# Shaping a nanobody interface on a Bacteroidota HMA domain-containing protein

A lone histidine marked the binding site on the target, an HMA domain-containing protein from Bacteroidota. It lay on a largely helical surface where leucines and a valine mingled with charged residues. All structures and binding outcomes described here were computed, and none was measured in an assay.

Target sequence: MQKIYFTVMIKVILYSWNEGLKKVSLTKLQIDLLGKSLKESKSNVDLLLEGNKVIFEVENPDLAKVFLHEADKLGVNCKMFVE

Starting nanobody: QVQLQESGGGLVQAGGSLRLSCTASGRTFGIRISGWFRQAPGKEREFVATVLSSDGSTDYADSVKGRFTISRDNAKNTVYLQMNSLKPEDTAVYYCAAFAPDTPVPGKVNDYWGQGTQVTVSS

The two are predicted to dock like this:
């Protein structure tokens, strides 16, 4: 008898990008779907372009799936997992 | 607080069409993305179609692209899903959903769901 706790957060990881990445659209996607500020959203795109992974914690698995689908269409390689 | 009401589900023969409606009421001006999700028995809920409030852009799951069309009437706070060329594999409970950032907490997004409407496609 033993599961004493579960992780309820979904992690969405942007780990690389393809040529043709739509940077402005990726900034806007974070604002519209994840409620991020413009400043944070631009900073995350810059980090990704510099070769860093960008990690989001998303409480809603349905929203996380939509974000992954949209980000993929914009040229981002991304995945999700439950921590 | 936002309430979503779906309508338009039912039984239809393969190749047929249905139009689902989802009307939002309450404090709706914070909604940034609206959409349709579906869940077949024994499967995880999957997105079907979404529309962004900011520019009206739409997106679709690959399985429905070309057959389903999402649209919205902002004056009525209503989102529609026109489903054409229906297949038995489209059988599911269809849920309307809306996502709104909670204004005082950066990065927090509230989600709202309807009760679901059954769509059954017979062969």

Residues were numbered sequentially along each chain, without an antibody scheme. Each round mutated the best design so far, called the reference, and was compared with it.

## CDR3 and CDR2 at the helical surface

Round 1 changed Asp102 to Asn and Pro106 to Leu in CDR3. The aspartate had no lasting contact, and the proline grazed target Gly35. Predicted binding was essentially unchanged, and neither mutation was kept. Leu106 reached target Ser37, apparently to little benefit.

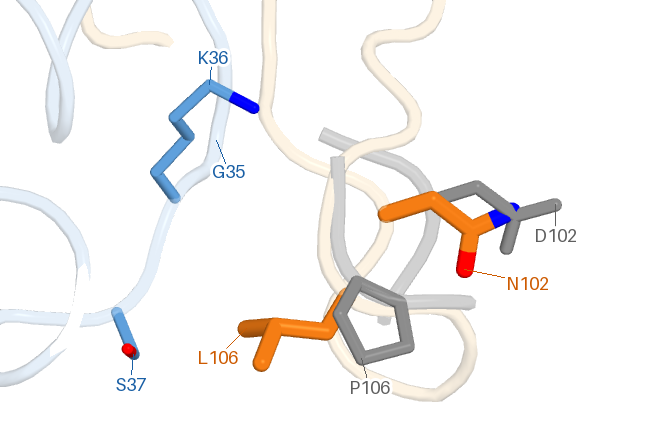
Pro106 to Leu and Asp102 to Asn near target Gly35, Lys36 and Ser37, with old side chains gray, new ones orange and target residues blue. Here and below, any dashes link polar atoms that lie close in one sampled model; the text counts only contacts that most of the models share.

In round 2, Phe99 to Arg replaced a CDR3 ring resting against target Leu63. Predicted binding was far weaker, and the mutation was discarded. The variant could not be placed reliably, perhaps because a charge was costly beside a nonpolar leucine.

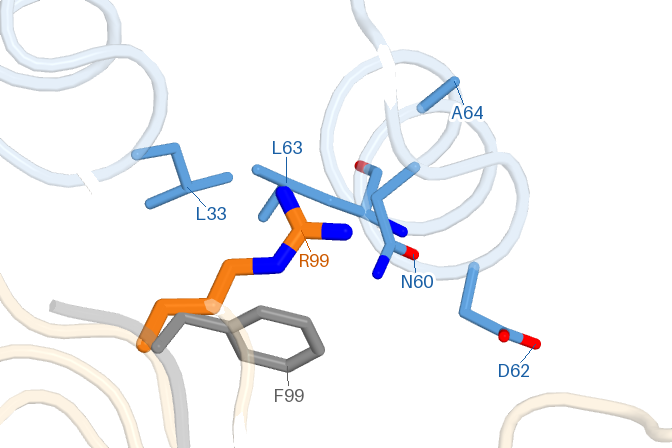
Phe99 to Arg, overlaid on the reference pose, near target Leu33, Asp62 and Leu63.

Round 3 paired Ser54 to Thr in CDR2 with Phe99 to Tyr. The serine had skimmed target Lys28 and Asp32, while the ring met target Leu63. The pair greatly reduced predicted binding and was dropped. No dependable complex emerged. Burying a hydroxyl may have been unfavorable, although neither mutation was isolated.

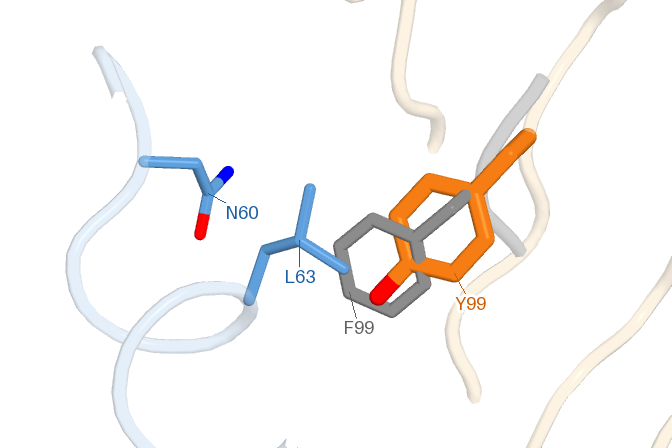
Phe99 to Tyr, overlaid on the reference pose, beside target Asn60 and Leu63.

Round 4 changed Ser54 to Asn, at the same light contact with target Lys28 and Asp32. Predicted binding held level, so serine stayed. Asn54 hydrogen-bonded to target Asp32, possibly just replacing a bond to water.

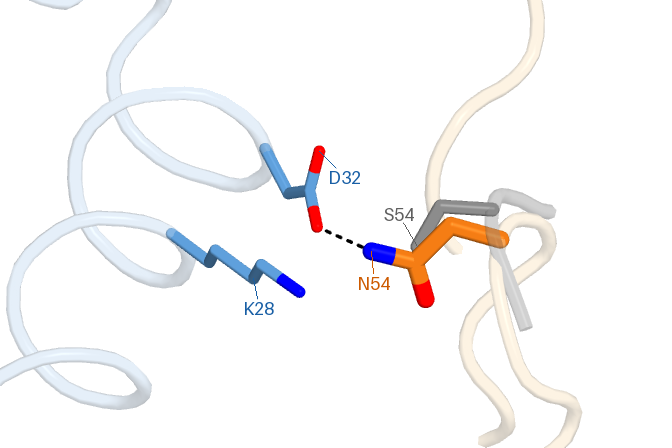
Ser54 to Asn beside target Lys28 and Asp32.

Round 5 combined Asp55 to Arg, at a CDR2 salt bridge with target Lys28, and Phe99 to Tyr, against target Leu63. This was predicted to weaken binding greatly and was rejected. The binder's placement became uncertain. Charge reversal beside the lysine, the added hydroxyl or both could have been responsible.

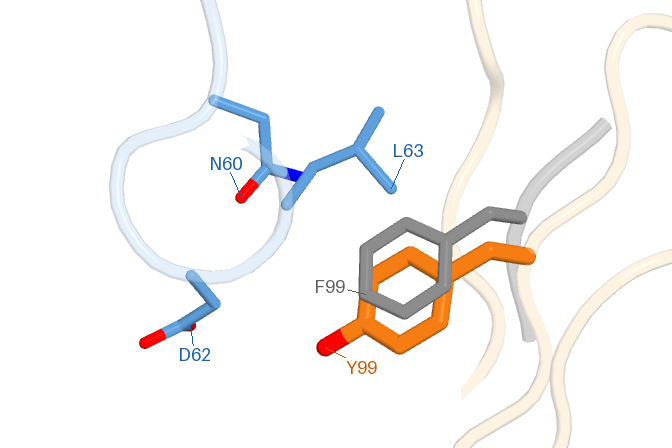
Phe99 to Tyr near target Asn60, Asp62 and Leu63.

## The loops around target Asp32 and Lys73

Round 6 changed Leu52 to Arg and Ser57 to Asp in CDR2. The leucine had brushed target Asp32 and Leu33, and the serine had no regular partner. Predicted binding improved, and the variant became the reference. Arg52 lay against target Leu29 and formed a salt bridge with target Asp32, while binder Asp62 gained a hydrogen bond to target His69. Arginine's long stem and positive tip plausibly suited this mixed surface, whereas Asp57 approached the like charge of target Glu70. Their separate contributions remained unknown.

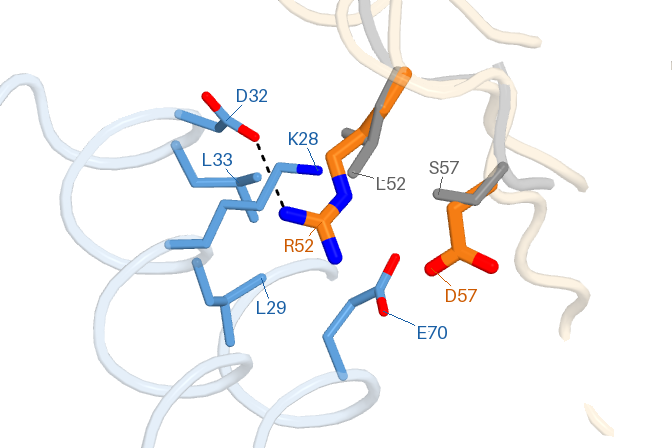
Leu52 to Arg and Ser57 to Asp with target Leu29, Asp32 and Glu70.

In round 7, Gly30 to Ser altered a CDR1 position without steady contact. Predicted binding was about the same, and glycine was retained. Serine found no partner either, and binder Arg32 lost a salt bridge to target Asp32 at no evident cost.

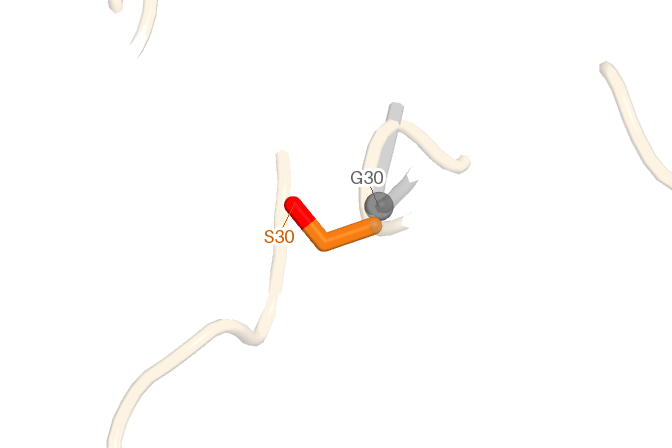
Gly30 to Ser, with no target residue close enough to draw.

Round 8 changed Arg32 to Lys in CDR1 and Ser54 to Asp. In the reference, both engaged target Asp32, by a salt bridge and a hydrogen bond respectively. The pair left predicted binding similar and was not kept. Lys32 still touched that aspartate, and Asp54 bridged to target Lys28, an attraction perhaps offset by repulsion from target Asp32.

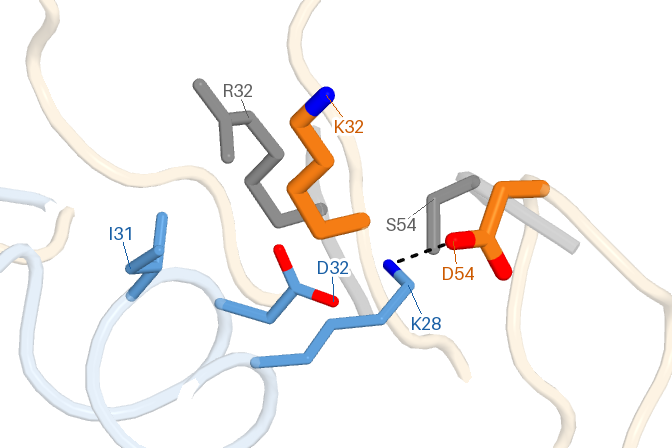
Ser54 to Asp and Arg32 to Lys near target Lys28, Ile31 and Asp32.

Round 9 joined Phe29 to Ser, at a CDR1 position lacking stable contact, with Ser54 to Asp, at the hydrogen bond to target Asp32. Predicted binding was effectively unchanged, and the reference stood. Ser29 remained unengaged, and Asp54 again met both target Lys28 and Asp32, suggesting the same trade between charges.

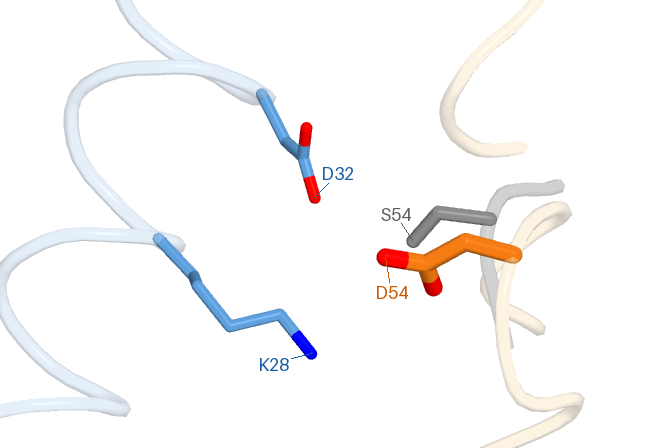
Ser54 to Asp beside target Lys28 and Asp32.

Round 10 introduced Arg52 to Tyr and, in CDR3, Lys108 to Tyr. The arginine had engaged target Leu29 and Asp32, while the lysine scarcely reached target Glu59. Predicted binding was sharply reduced, and both were discarded. No reliable arrangement was found. Losing a positive charge near acidic residues or adding rigid rings might have explained this.

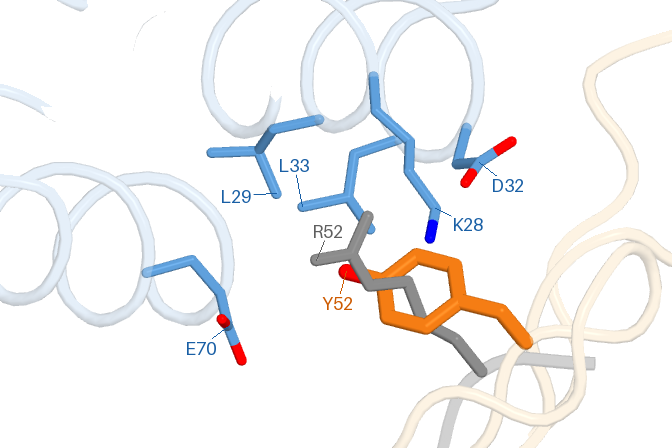
Arg52 to Tyr among target Leu29, Asp32, Leu33 and Glu70.

In round 11, Thr58 to Glu altered a CDR2 residue in glancing contact with target Lys73. With predicted binding little changed, threonine stayed. Glutamate also only grazed the lysine, so the opposite charges apparently never paired.

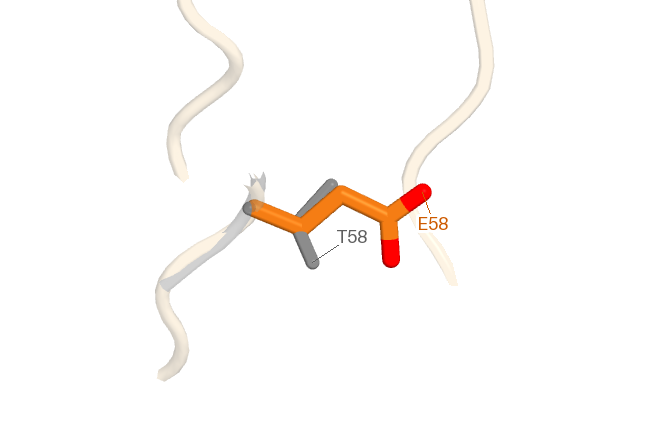
Thr58 to Glu, with no target residue within drawing distance.

## The patch around target Leu33, Leu63 and Val66

Round 12 changed Ile33 to Tyr in CDR1 and Asp111 to Val in CDR3. The isoleucine had touched target Leu33, and the aspartate had hydrogen-bonded to target Asn60. Predicted binding was stronger, and both entered the reference. Tyr33 spanned target Leu33 and Glu70, while Val111 met target Asn60 and Leu63. Binder Phe99 also reached target Leu33 and binder Asp57 bridged to target Lys73, although binder Glu44 and Arg52 lost their salt bridges to target Lys65 and Asp32. Broader nonpolar packing was a plausible cause, attributable only to the pair.

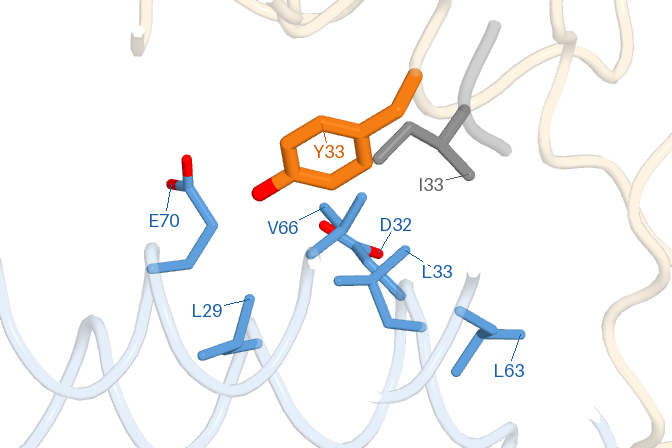
Ile33 to Tyr among target Leu29, Leu33, Val66 and Glu70.

Round 13 changed Phe99 to Lys, where the ring now contacted target Leu33, Leu63 and Val66. The mutation was predicted to weaken binding severely and was rejected. It gave no trustworthy complex, consistent with a nonpolar patch that tolerated charge poorly.

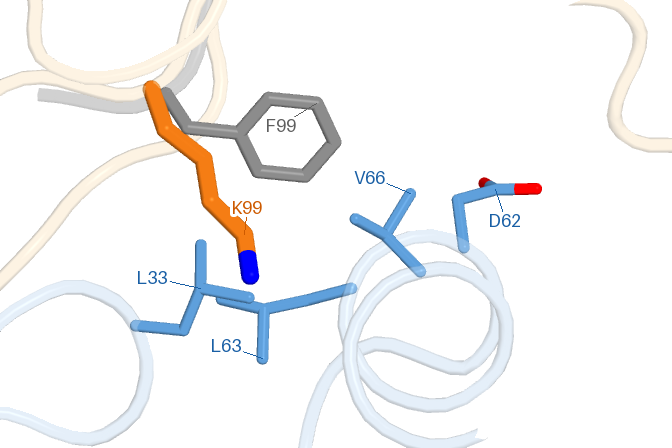
Phe99 to Lys, overlaid on the reference pose, near target Leu33, Leu63 and Val66.

Round 14 combined Asp57 to Ser, at the salt bridge with target Lys73, and Phe99 to Tyr, on that same patch. Much weaker predicted binding left the reference in place. The geometry was unresolved. The lost bridge may have mattered, but Tyr99 had now accompanied large losses with three different partners, casting suspicion on its hydroxyl.

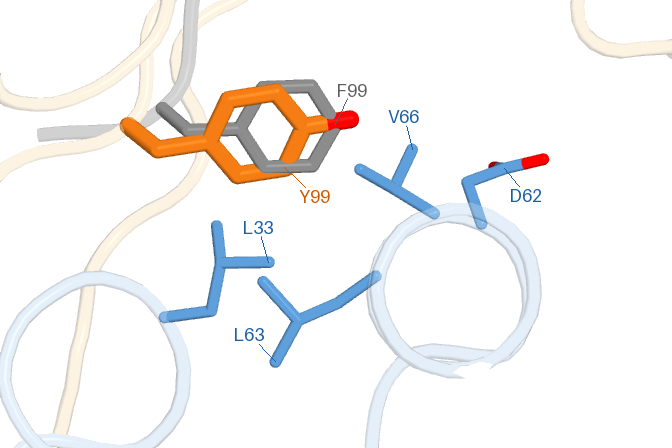
Phe99 to Tyr near target Leu33, Leu63 and Val66.

Round 15 changed Tyr33 to His and, in CDR2, Asp59 to Asn. The tyrosine had lain against target Leu33 and Glu70, and the aspartate against target Lys73, near that glutamate. Predicted binding was reduced, and neither was kept. His33 retained the leucine contact and hydrogen-bonded to target Glu70, which Asn59 also touched. These contacts may not have compensated for a smaller ring or the charge lost beside the lysine.

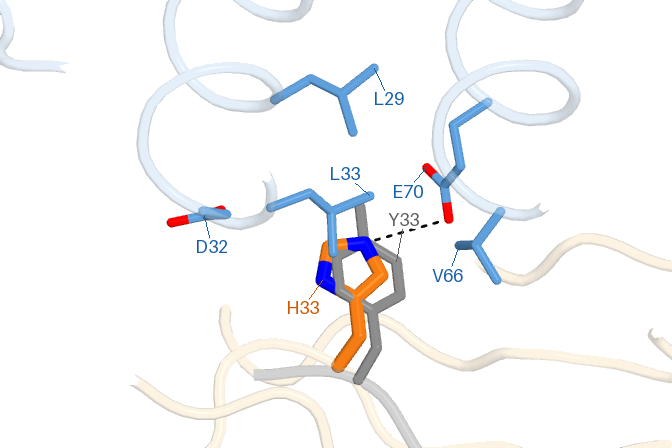
Tyr33 to His near target Leu29, Leu33 and Glu70.

## From target Gly35 across to His69

In round 16, Gly107 to Ser added a side chain where CDR3 skimmed target Leu34 and Gly35. Predicted binding weakened, so glycine remained. Serine made similarly faint contacts, while among other shifts binder Arg52 lost a salt bridge with target Glu70. The loop may have depended on glycine's small size or backbone freedom.

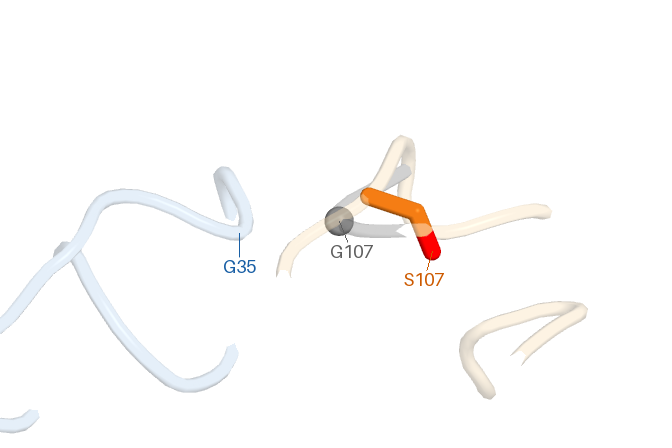
Gly107 to Ser beside target Gly35.

Round 17 paired Asp59 to Tyr, beside target Glu70 and Lys73, with Phe99 to Asn, against target Leu33, Leu63 and Val66. Predicted binding fell steeply, and the pair was dropped. No credible placement emerged. A small polar amide probably covered the patch poorly, though Tyr59 could also have contributed.

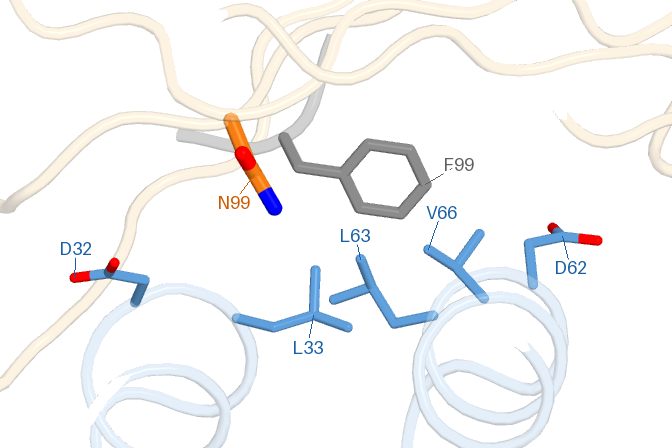
Phe99 to Asn near target Leu33, Leu63 and Val66.

Round 18 changed Pro104 to Val at a CDR3 position without persistent target contact. This was predicted to strengthen binding and was carried forward. Valine made no steady contact either, but binder Tyr33 and Pro101 gained contacts with target Asp32, and binder Val109 with target Leu34. Releasing proline's backbone constraint may have let the loop settle differently.

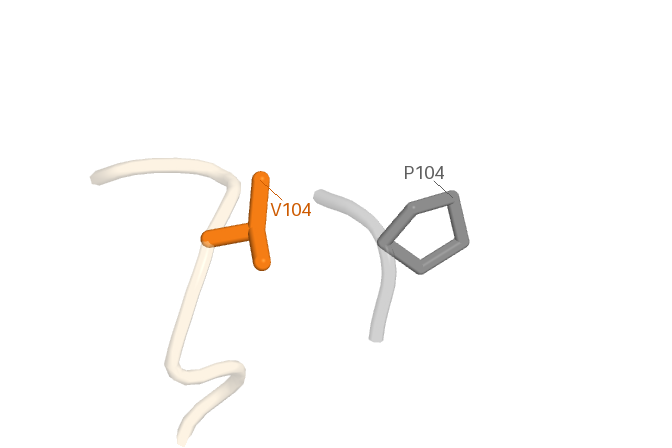
Pro104 to Val, with the earlier binder overlaid on the new pose and no target residue close enough to draw.

Round 19 combined Asp59 to Leu with Gly107 to Val. The aspartate had hydrogen-bonded to target His69 and touched target Glu70 and Lys73, while the glycine now shared a backbone hydrogen bond with target Gly35. Predicted binding was far weaker, and both were rejected. Leu59 still touched the histidine and glutamate, but both hydrogen bonds disappeared. Either loss could have mattered, and the result again fitted a preference for glycine in the loop.

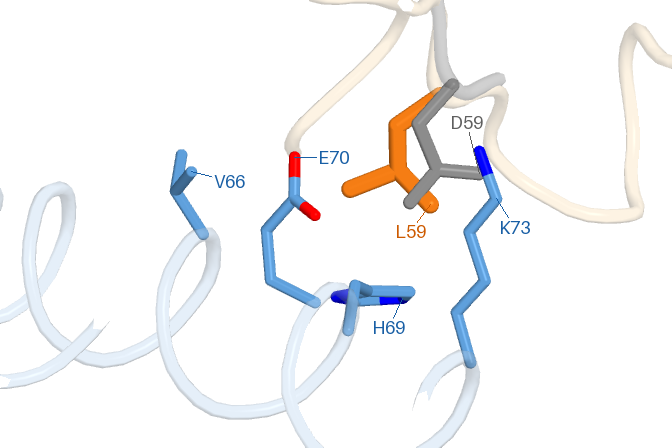
Asp59 to Leu among target Val66, His69, Glu70 and Lys73.

## The interface as a whole

The best design came from round 18, with far stronger predicted binding than the start and a confidently modelled interface. It carried Ile33 to Tyr, Leu52 to Arg, Ser57 to Asp, Pro104 to Val and Asp111 to Val.

Final nanobody: QVQLQESGGGLVQAGGSLRLSCTASGRTFGIRYSGWFRQAPGKEREFVATVRSSDGDTDYADSVKGRFTISRDNAKNTVYLQMNSLKPEDTAVYYCAAFAPDTVVPGKVNVYWGQGTQVTVSS

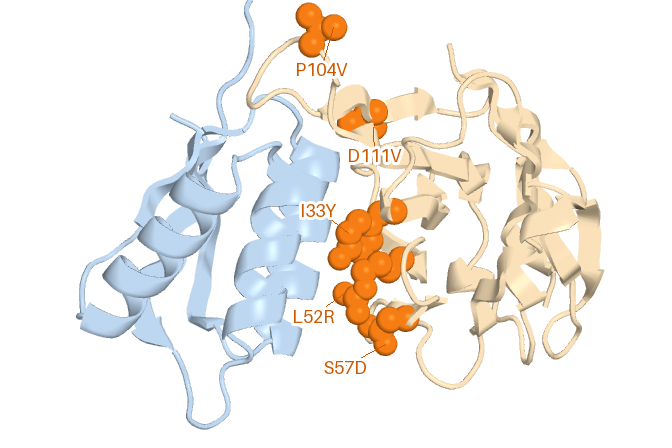
The final complex, with the target pale blue, the binder pale orange and side chains that differ from the start as orange spheres.

The predictions favored nonpolar coverage of target Leu33, Leu63 and Val66, centered on binder Phe99 and flanked by Tyr33, Val109 and Val111. The binder's framework residues Phe37, Arg45, Phe47 and Trp113 extended the interface but were never varied. Around this center, the predictions favored binder Asp57 by target Lys73, Asp59 by target His69 and Gly107 against target Gly35, with Val104 apparently acting indirectly. Arg52 with Asp57, and Tyr33 with Val111, improved predicted binding as pairs, although Arg52 held no clear contact in the final model.

Extra contacts at binder positions 54 and 106 brought no evident gain. The predictions argued against adding a side chain at binder position 107 and, on paired evidence only, against replacing Asp59. Most consistently, they disfavored charged or polar replacements for Phe99, probably including even tyrosine.